Q: What is the target, and what do we start from?

Target sequence: MFSFTVKGHPEITGEHRSTLEFTKEDHIFGNGDCILGICSDHNIADLTKLSGRLIFVMKIDGLEDSFEATVPKNHKITDEKELVIRTSTFISNRTYAVASTKASLDIDRAIIEALKKGKSMEILVYEKSKSMQ

Starting binder: SFEEEAERFSRDVQRLNRRLLASPDPVAGAELHTKKFREIVEVARERFAAAGASPEQTRQFILDGQQEFDHALRKLYLRAAQ

The predicted pose of the binder on its target:
């Protein structure tokens, strides 16, 4: 299990229908529909130790939401600042996980409102229980 | 199959973005590659439909491609503004 923290931002809208994203950058430039947090302190080296189906839990202001997504086989995220999660299987150098059960639009609107106020959010990431093989 | 066409679309978008980011003139590069991106999307829509993709699958994949292209455009403009 790993965790990281992001900050909210007034330009976060949470309206993108196929992605959600965390960024280490301290700004939003026209991509407030998919970015759910800025100033992310995630460690890519730690996150790339996880594989398979993952659970993401978001906690902010006493609110909680969660989703599942899969680390693609034979692909590793190479971007140092962007962490993109997709409901599809589209892969780019910014893509960490695919086949997500939620995009930005599916995140609890109360969480989006707390993010718009600039509140900090904690994200926990861990591997879903594996079947015995 | 849809999986094959999805991989092709992703590769086409990533190749387009590499060429965009290599453009020496950001305004001309953005105009040219925006036209090329539209062509890639039109072809992808036809190929996804032929492969049996649902309208929702097609929309989501094209949104992902658009998001990647828009990201590359933002990088180009931010770099040019330094």
């Amino acid at each position: 299990m790993f965790s990281f923290t992001v900050k909210g931002h007034p330009e976060i809208t949470g309206e993108h229908r196929s992605t959600l994203e965390f960024t280490k950058e301290d700004h939003i430039f026209g991509n407030g529909d998919c970015i759910l947090g800025i100033c992310s302190d995630h460690n890519i080296a730690d996150l790339t130790k996880l594989s398979g189906r993952l659970i993401f839990v978001m906690k902010i202001d006493g609110l909680e939401d969660s989703f599942e997504a899969t680390v693609p086989k034979n692909h590793k995220i190479t971007d140092e600042k962007e962490l993109v999660i997709r409901t599809s299987t589209f892969i780019s150098n910014r893509t960490y996980a695919v086949a997500s059960t939620k995009a930005s639009l599916d995140i609890d609107r109360a969480i989006i409102e707390a993010l718009k106020k600039g509140k900090s959010m904690e994200i926990l990431v861990y591997e879903k229980s594996k079947s015995m093989q | 199959s849809f999986e094959e066409e999805a991989e092709r679309f992703s590769r086409d978008v990533q190749r387009l973005n590499r060429r965009l980011l290599a453009s020496p003139d950001p305004v001309a590069g953005a105009e040219l590659h925006t036209k090329k991106f539209r062509e890639i999307v039109e072809v992808a829509r036809e190929r996804f439909a032929a492969a049996g993709a649902s309208p929702e699958q097609t929309r989501q994949f094209i949104l992902d491609g658009q998001q990647e292209f828009d990201h590359a455009l933002r990088k180009l403009y931010l770099r040019a503004a330094q």

A: The target is a DUF371 domain-containing protein from Euryarchaeota, possibly just one domain of it. The binder is an 82-residue helical minibinder. All structures and binding effects here come from computation, not measurement.

Q: Where is the site?

A: Mostly on the target's loops, including the stretch from Thr87 to Arg94 and the one around Phe29, with strand residues such as Glu21 and Arg86. The binder meets it with helices 1 and 3. Each candidate carries binder mutations and is compared with the baseline, the best design so far.

Q: Binder Glu68, on helix 3, forms salt bridges with target Arg86 and Arg94, hydrogen-bonds to Ser92 and rests against Phe90. What does glutamine do there?

A: It is predicted to destabilize the complex severely, and no reliable binding mode emerges. Glutamine has a similar shape but no charge, so the arginines probably need an acidic partner here.

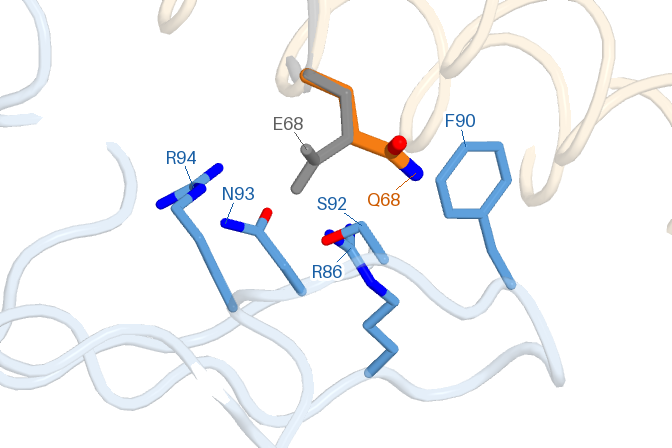
Glutamine in place of Glu68, overlaid on the baseline's pose near target Arg86 and Arg94, with the old side chain gray, the new one orange and target residues blue. In every panel, a dashed line is a polar contact in that particular model; only those that persist from model to model count as bonds in the text.

Q: What about histidine in place of Gln60, alanine in place of Asp64 and threonine in place of Glu68? Gln60 grazes target Ser18 and Thr87, while Asp64 bonds to Ser18, Ser88 and Arg86.

A: Predicted affinity falls sharply, and the binder cannot be placed with confidence. Losing the charge at 68 could suffice, though the other mutations may contribute.

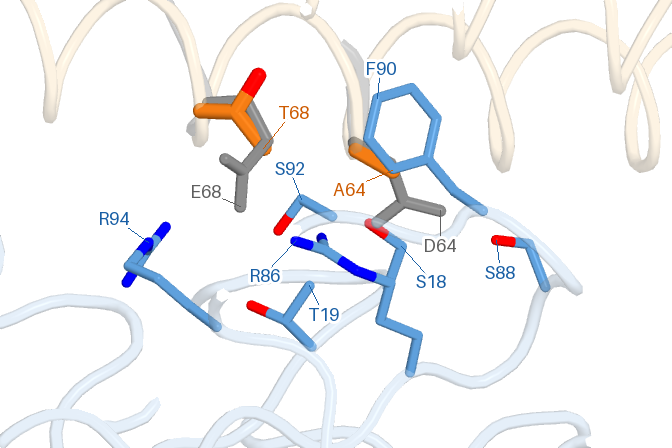
Threonine in place of Glu68 and alanine in place of Asp64, overlaid on the baseline's pose near target Ser18, Arg86 and Arg94.

Q: Gln67 touches target His16 and hydrogen-bonds to Glu21, Arg86 and Arg94. How does asparagine fare?

A: It is expected to enhance affinity, and joins the baseline. Asn67 gives up His16 but keeps the hydrogen bonds, and binder Asp64 gains one to target Thr19. The shorter amide may fit this cluster of charges more snugly.

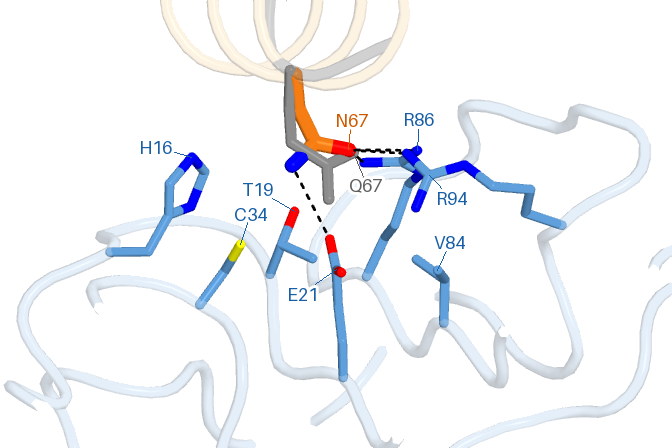
Asparagine in place of Gln67, near target Glu21, Arg86 and Arg94.

Q: Take glutamate in place of both Arg59 and Asn67, with alanine in place of Gly65. Arg59 only brushes target Arg17, and Gly65 skims Phe90.

A: The set is predicted to be harmful. Glu59 pairs with target Arg17, Ala65 leans on Phe90, and Glu67 forms salt bridges with Arg86 and Arg94. However, Glu67 also sits near target Glu21, and that repulsion may outweigh the gains.

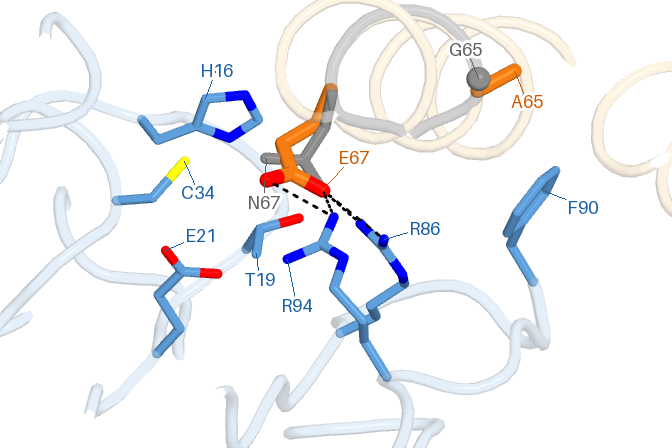
Glutamate in place of Asn67 and alanine in place of Gly65, near target Glu21, Arg86, Phe90 and Arg94.

Q: And arginine in place of Gln14, glutamate in place of Arg59 and alanine in place of Phe61? Gln14, on helix 1, lightly touches target residues 91 to 93. Phe61 covers Ser88, Thr89 and Phe90.

A: Together they are expected to reduce affinity greatly. Arg14 remains peripheral and Glu59 pairs with target Arg17, but Ala61 hardly reaches the loop, and binder Ser10 loses its bond to Ile91's backbone. A looser hold on that loop is a plausible cause.

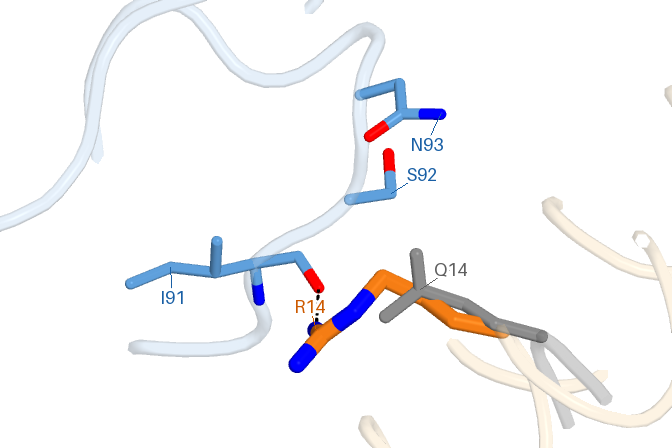
Arginine in place of Gln14, beside target Ile91, Ser92 and Asn93.

Q: What of glutamine in place of Phe61, which covers that loop, with aspartate in place of Glu68, which faces the target's arginines?

A: The pair is predicted to be beneficial, and both are carried forward. Gln61 hydrogen-bonds to target Thr89, while Asp68 keeps the salt bridges and the Ser92 bond. Binder Val13 now meets target Phe90, and Gln60 meets Thr87. Smaller side chains may allow a closer approach, though neither can be credited alone.

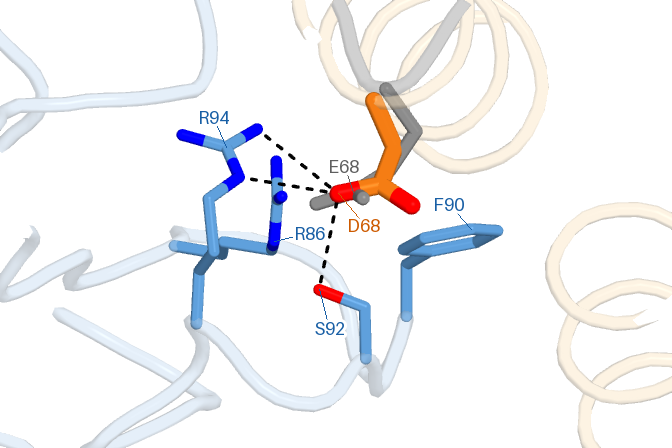
Aspartate in place of Glu68, near target Arg86, Phe90, Ser92 and Arg94.

Q: Leu78, near the end of helix 3, lies against target Phe29. What does arginine do there?

A: It is predicted to be neutral, so the baseline stands. Arg78 keeps Phe29 and adds a salt bridge to target Glu25 and a hydrogen bond to His27. At the interface's edge, water may compete for such bonds.

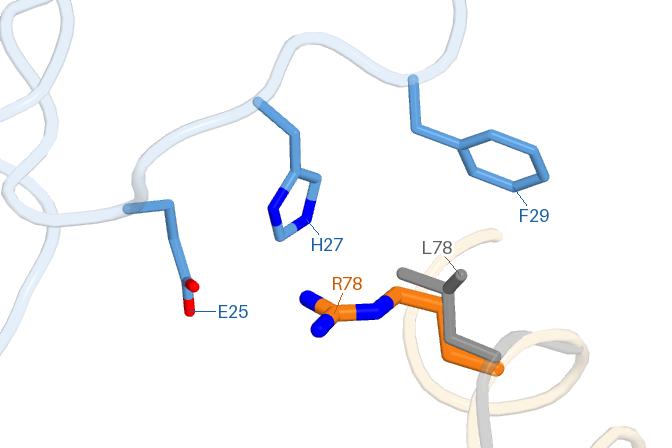
Arginine in place of Leu78, near target Glu25, His27 and Phe29.

Q: Asn67 bonds to target Glu21, Arg86 and Arg94. Suppose it becomes aspartate?

A: Predicted affinity falls steeply. Asp67 forms salt bridges with the arginines but loses Glu21. An amide can donate a hydrogen bond to that acid, whereas a carboxylate probably repels it, as suspected with glutamate.

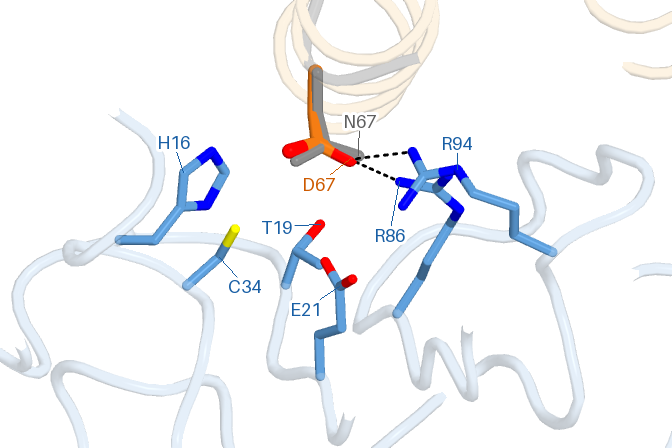
Aspartate in place of Asn67, near target Glu21, Arg86 and Arg94.

Q: How about phenylalanine in place of Leu63, which touches target Ser18, and glutamate in place of Asp68, the arginines' partner?

A: This is predicted to be strongly deleterious. Phe63 reaches target Arg17 as well as Ser18, and Glu68 keeps the salt bridges. The contacts don't explain the loss, though the extra bulk may hold the helix away.

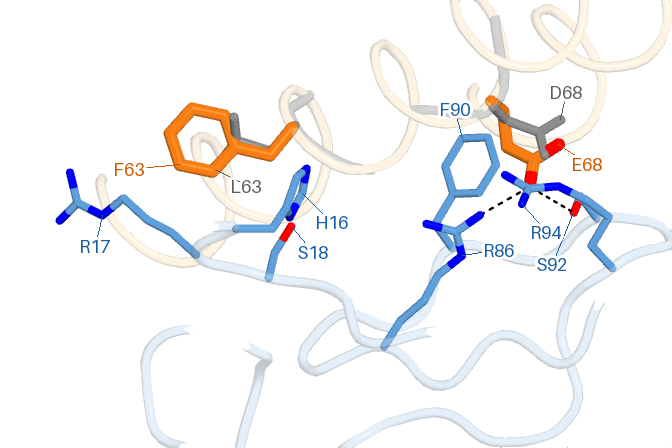
Glutamate in place of Asp68 and phenylalanine in place of Leu63, near target Arg17, Ser18, Arg86 and Arg94.

Q: Consider serine in place of Ala6, leucine in place of Gln14 and methionine in place of Leu78. Ala6 grazes target Thr89, Gln14 now bonds to Ile91's backbone and touches Ser92, and Leu78 meets Phe29.

A: The combination is expected to reduce affinity. Ser6 and Met78 keep the old contacts, but Leu14 makes no lasting one. Its side chain cannot hydrogen-bond, making it the likeliest cause.

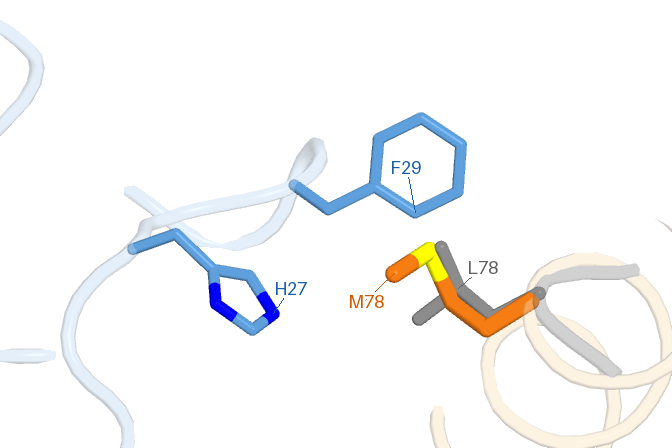
Methionine in place of Leu78, beside target His27 and Phe29.

Q: His71 rests on target Glu82 and Arg94. What happens with phenylalanine?

A: It is predicted to be harmless but no improvement, and is not kept. The new ring has the same partners. Binder Arg74 gains a bond to target Phe29's backbone while Asn67 loses its bond to Glu21, changes that may offset each other.

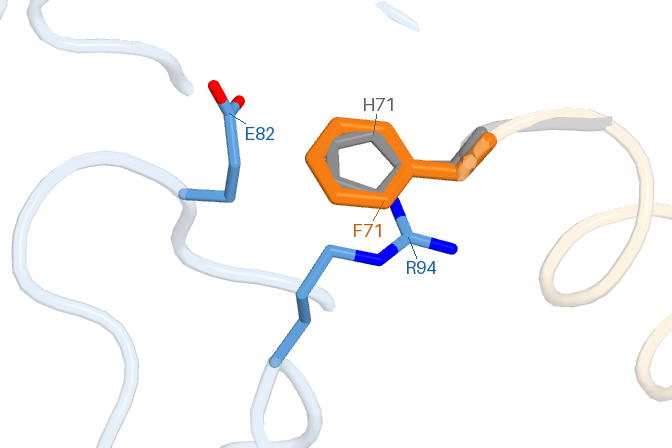
Phenylalanine in place of His71, beside target Glu82 and Arg94.

Q: What if phenylalanine in place of His71 and arginine in place of Leu78 come with serine in place of Asp64? Asp64 bonds to target Ser18, Thr19 and Ser88, pairs with Arg86 and touches Phe90.

A: Predicted affinity rises, and all three enter the baseline. Ser64 gives up the salt bridge and Thr19, keeps Ser18 and Ser88, and bonds to Arg86 through a backbone contact. Phe71 and Arg78 again meet target Arg94 and Glu25, respectively. Each was neutral alone, which points to serine or to the combination. A small hydroxyl may be easier to bury than a carboxylate.

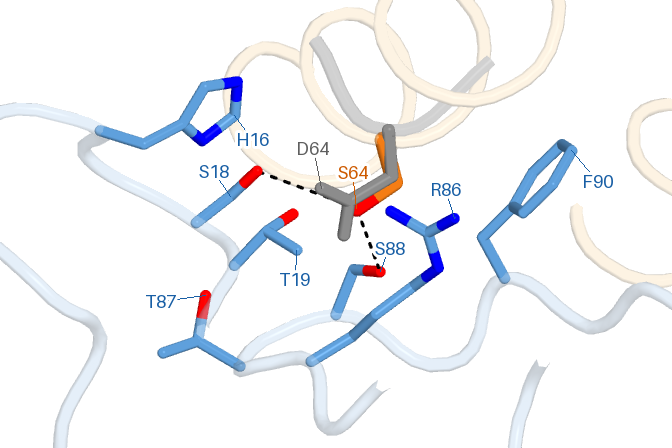
Serine in place of Asp64, near target Ser18, Arg86, Ser88 and Phe90.

Q: Now phenylalanine in place of Arg59, isoleucine in place of Leu63 and valine in place of Asp68? The old residues lie near target Arg17, against Ser18, and paired with Arg86 and Arg94, respectively.

A: They are predicted to be very harmful, leaving no dependable model of the complex. As with earlier uncharged residues at 68, the target's arginines would lose their acidic partner.

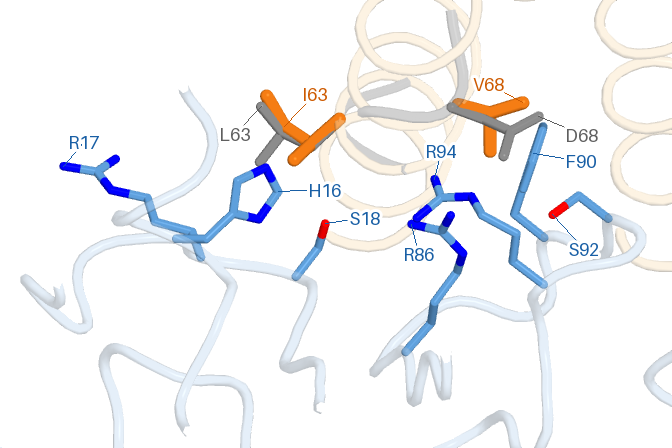
Valine in place of Asp68 and isoleucine in place of Leu63, overlaid on the baseline's pose near target Ser18, Arg86 and Arg94.

Q: Gln61 hydrogen-bonds to target Thr89, backbone included. What of glutamate there, with isoleucine in place of Thr58 and serine in place of Leu76, neither in steady contact with the target?

A: This is predicted to destabilize the complex badly, and the binder's placement becomes uncertain. Glutamate cannot donate hydrogen bonds as glutamine does, though the other mutations could disturb the binder's fold.

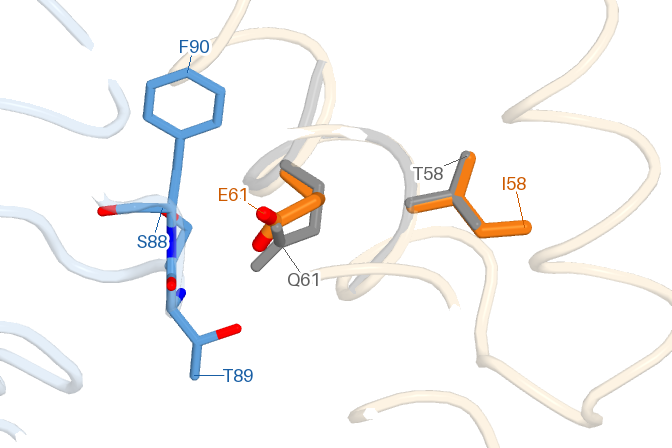
Glutamate in place of Gln61 and isoleucine in place of Thr58, overlaid on the baseline's pose near target Ser88, Thr89 and Phe90.

Q: And glutamate in place of Gln61 with valine in place of Ala49, a helix 2 residue without lasting target contact?

A: Predicted affinity again falls a long way, with no trustworthy arrangement. Suspicion grows around the shared mutation, Glu61.

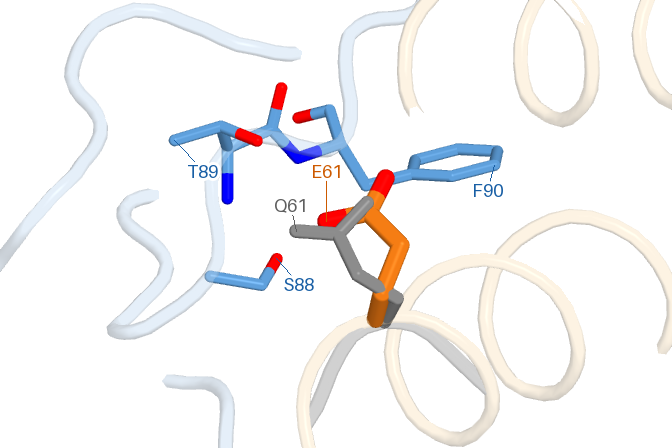
Glutamate in place of Gln61, overlaid on the baseline's pose near target Ser88, Thr89 and Phe90.

Q: What about glutamate in place of both Gln61, by target Thr89, and Arg59, near the like-charged Arg17?

A: The pair is expected to reduce affinity drastically, and no convincing complex forms. Any relief of repulsion at 59 is not enough. The Thr89 loop seems to disfavor an acid at 61, although that mutation never appears alone.

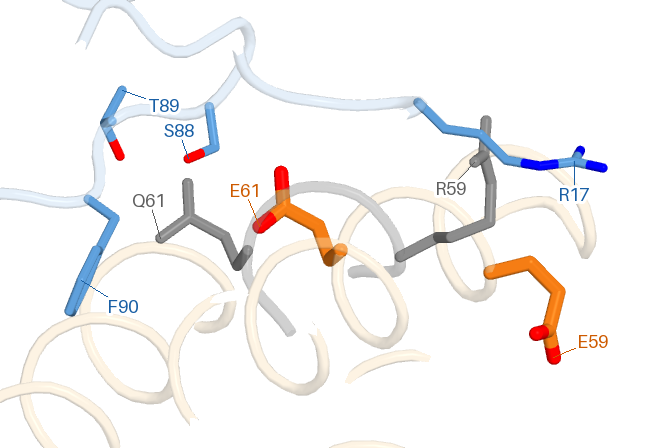
Glutamate in place of Gln61 and Arg59, with target Arg17, Ser88, Thr89 and Phe90.

Q: Take isoleucine in place of Leu63, asparagine in place of Gly65 and methionine in place of Arg74. Leu63 touches target Ser18, Gly65 skims Phe90, and Arg74 lies along residues 29 to 31, bonding to Phe29's backbone.

A: These are predicted to be highly deleterious, with no reliable binding mode. Methionine cannot make arginine's hydrogen bond, and asparagine may crowd target Phe90, but the causes cannot be separated.

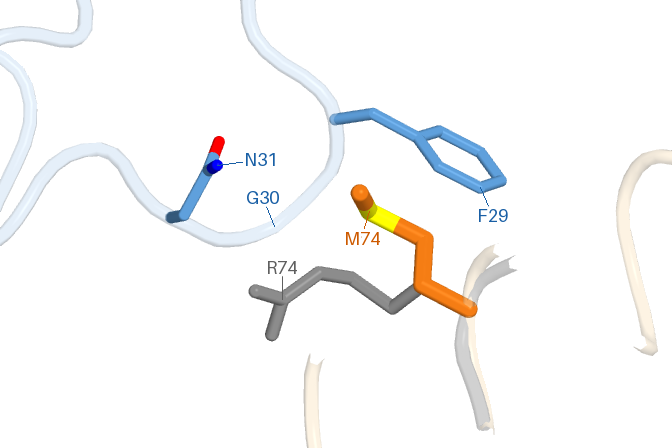
Methionine in place of Arg74, overlaid on the baseline's pose near target Phe29, Gly30 and Asn31.

Q: Gln60 touches target Thr87 and Ser88, and Phe71 touches Glu82 and Arg94. How do lysine in place of Gln60 and tyrosine in place of Phe71 fare?

A: Predicted affinity hardly moves, and the baseline stays. Both keep their partners, although binder Ser64 loses its bonds to target Ser18 and Arg86. These positions appear tolerant of similarly sized residues.

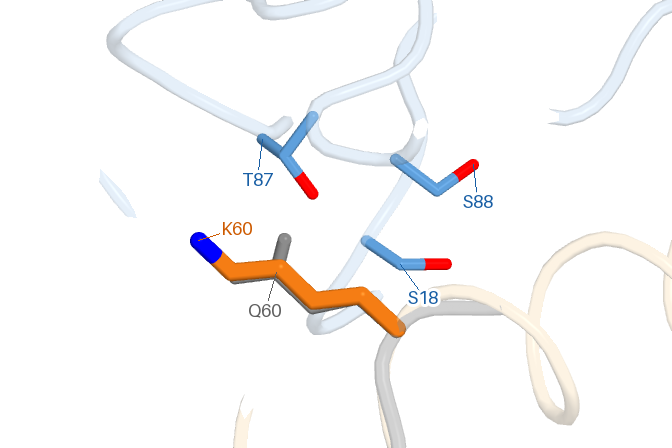
Lysine in place of Gln60, near target Ser18, Thr87 and Ser88.

Q: What about tryptophan in place of Arg59, near target Arg17, and tyrosine in place of both Gln61 and Asn67, which bond to Thr89 and the Glu21 cluster, respectively?

A: They are predicted to destabilize the complex greatly. Trp59 leans on target Arg17, and Tyr61 covers the loop without hydrogen-bonding. Tyr67 keeps Glu21 but loses Arg86 and Arg94, and binder Gln60 loses its contacts. Bulky rings probably disrupt the close polar fit.

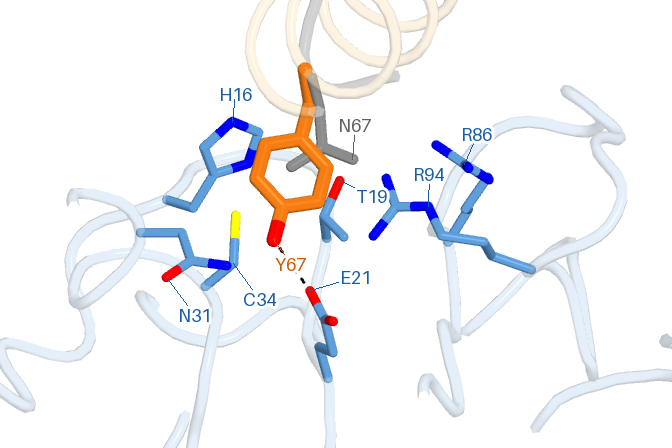
Tyrosine in place of Asn67, near target Glu21, Asn31, Arg86 and Arg94.

Q: Which design is best overall?

A: The one carrying Gln61, Ser64, Asn67, Asp68, Phe71 and Arg78. Its interface is modelled with confidence, and its predicted affinity is far above the start's.

Final binder: SFEEEAERFSRDVQRLNRRLLASPDPVAGAELHTKKFREIVEVARERFAAAGASPEQTRQQILSGQNDFDFALRKLYRRAAQ

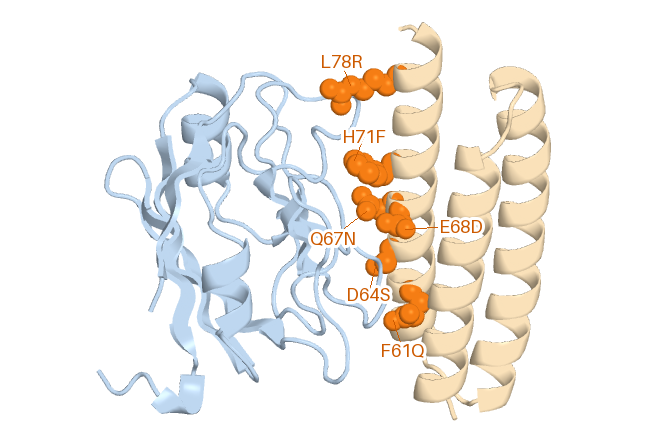
The whole final complex, with the target pale blue, the binder pale orange and side chains that differ from the start as orange spheres.

Q: What does this target want from a binder?

A: The predictions favor compact polar side chains along helix 3. Binder position 68 needs an acid for target Arg86 and Arg94, with aspartate in the best design. Position 67 does best with asparagine, whose neutral amide serves both those arginines and Glu21. Serine at 64 and glutamine at 61 suit the target's Ser18, Ser88 and Thr89, though each arrives with other mutations.

Around that core, binder Phe9, Ser10 and Val13 meet target Phe90, while Gln14 and Arg74 bond to loop backbones and look worth keeping. Positions 60, 71 and 78 allow some variety.

The predictions argue against removing the charge at 68 or adding an acid at 67 and, less directly, against glutamate at 61 or bulky rings at 63 and 67. An extra salt bridge does not by itself raise predicted affinity.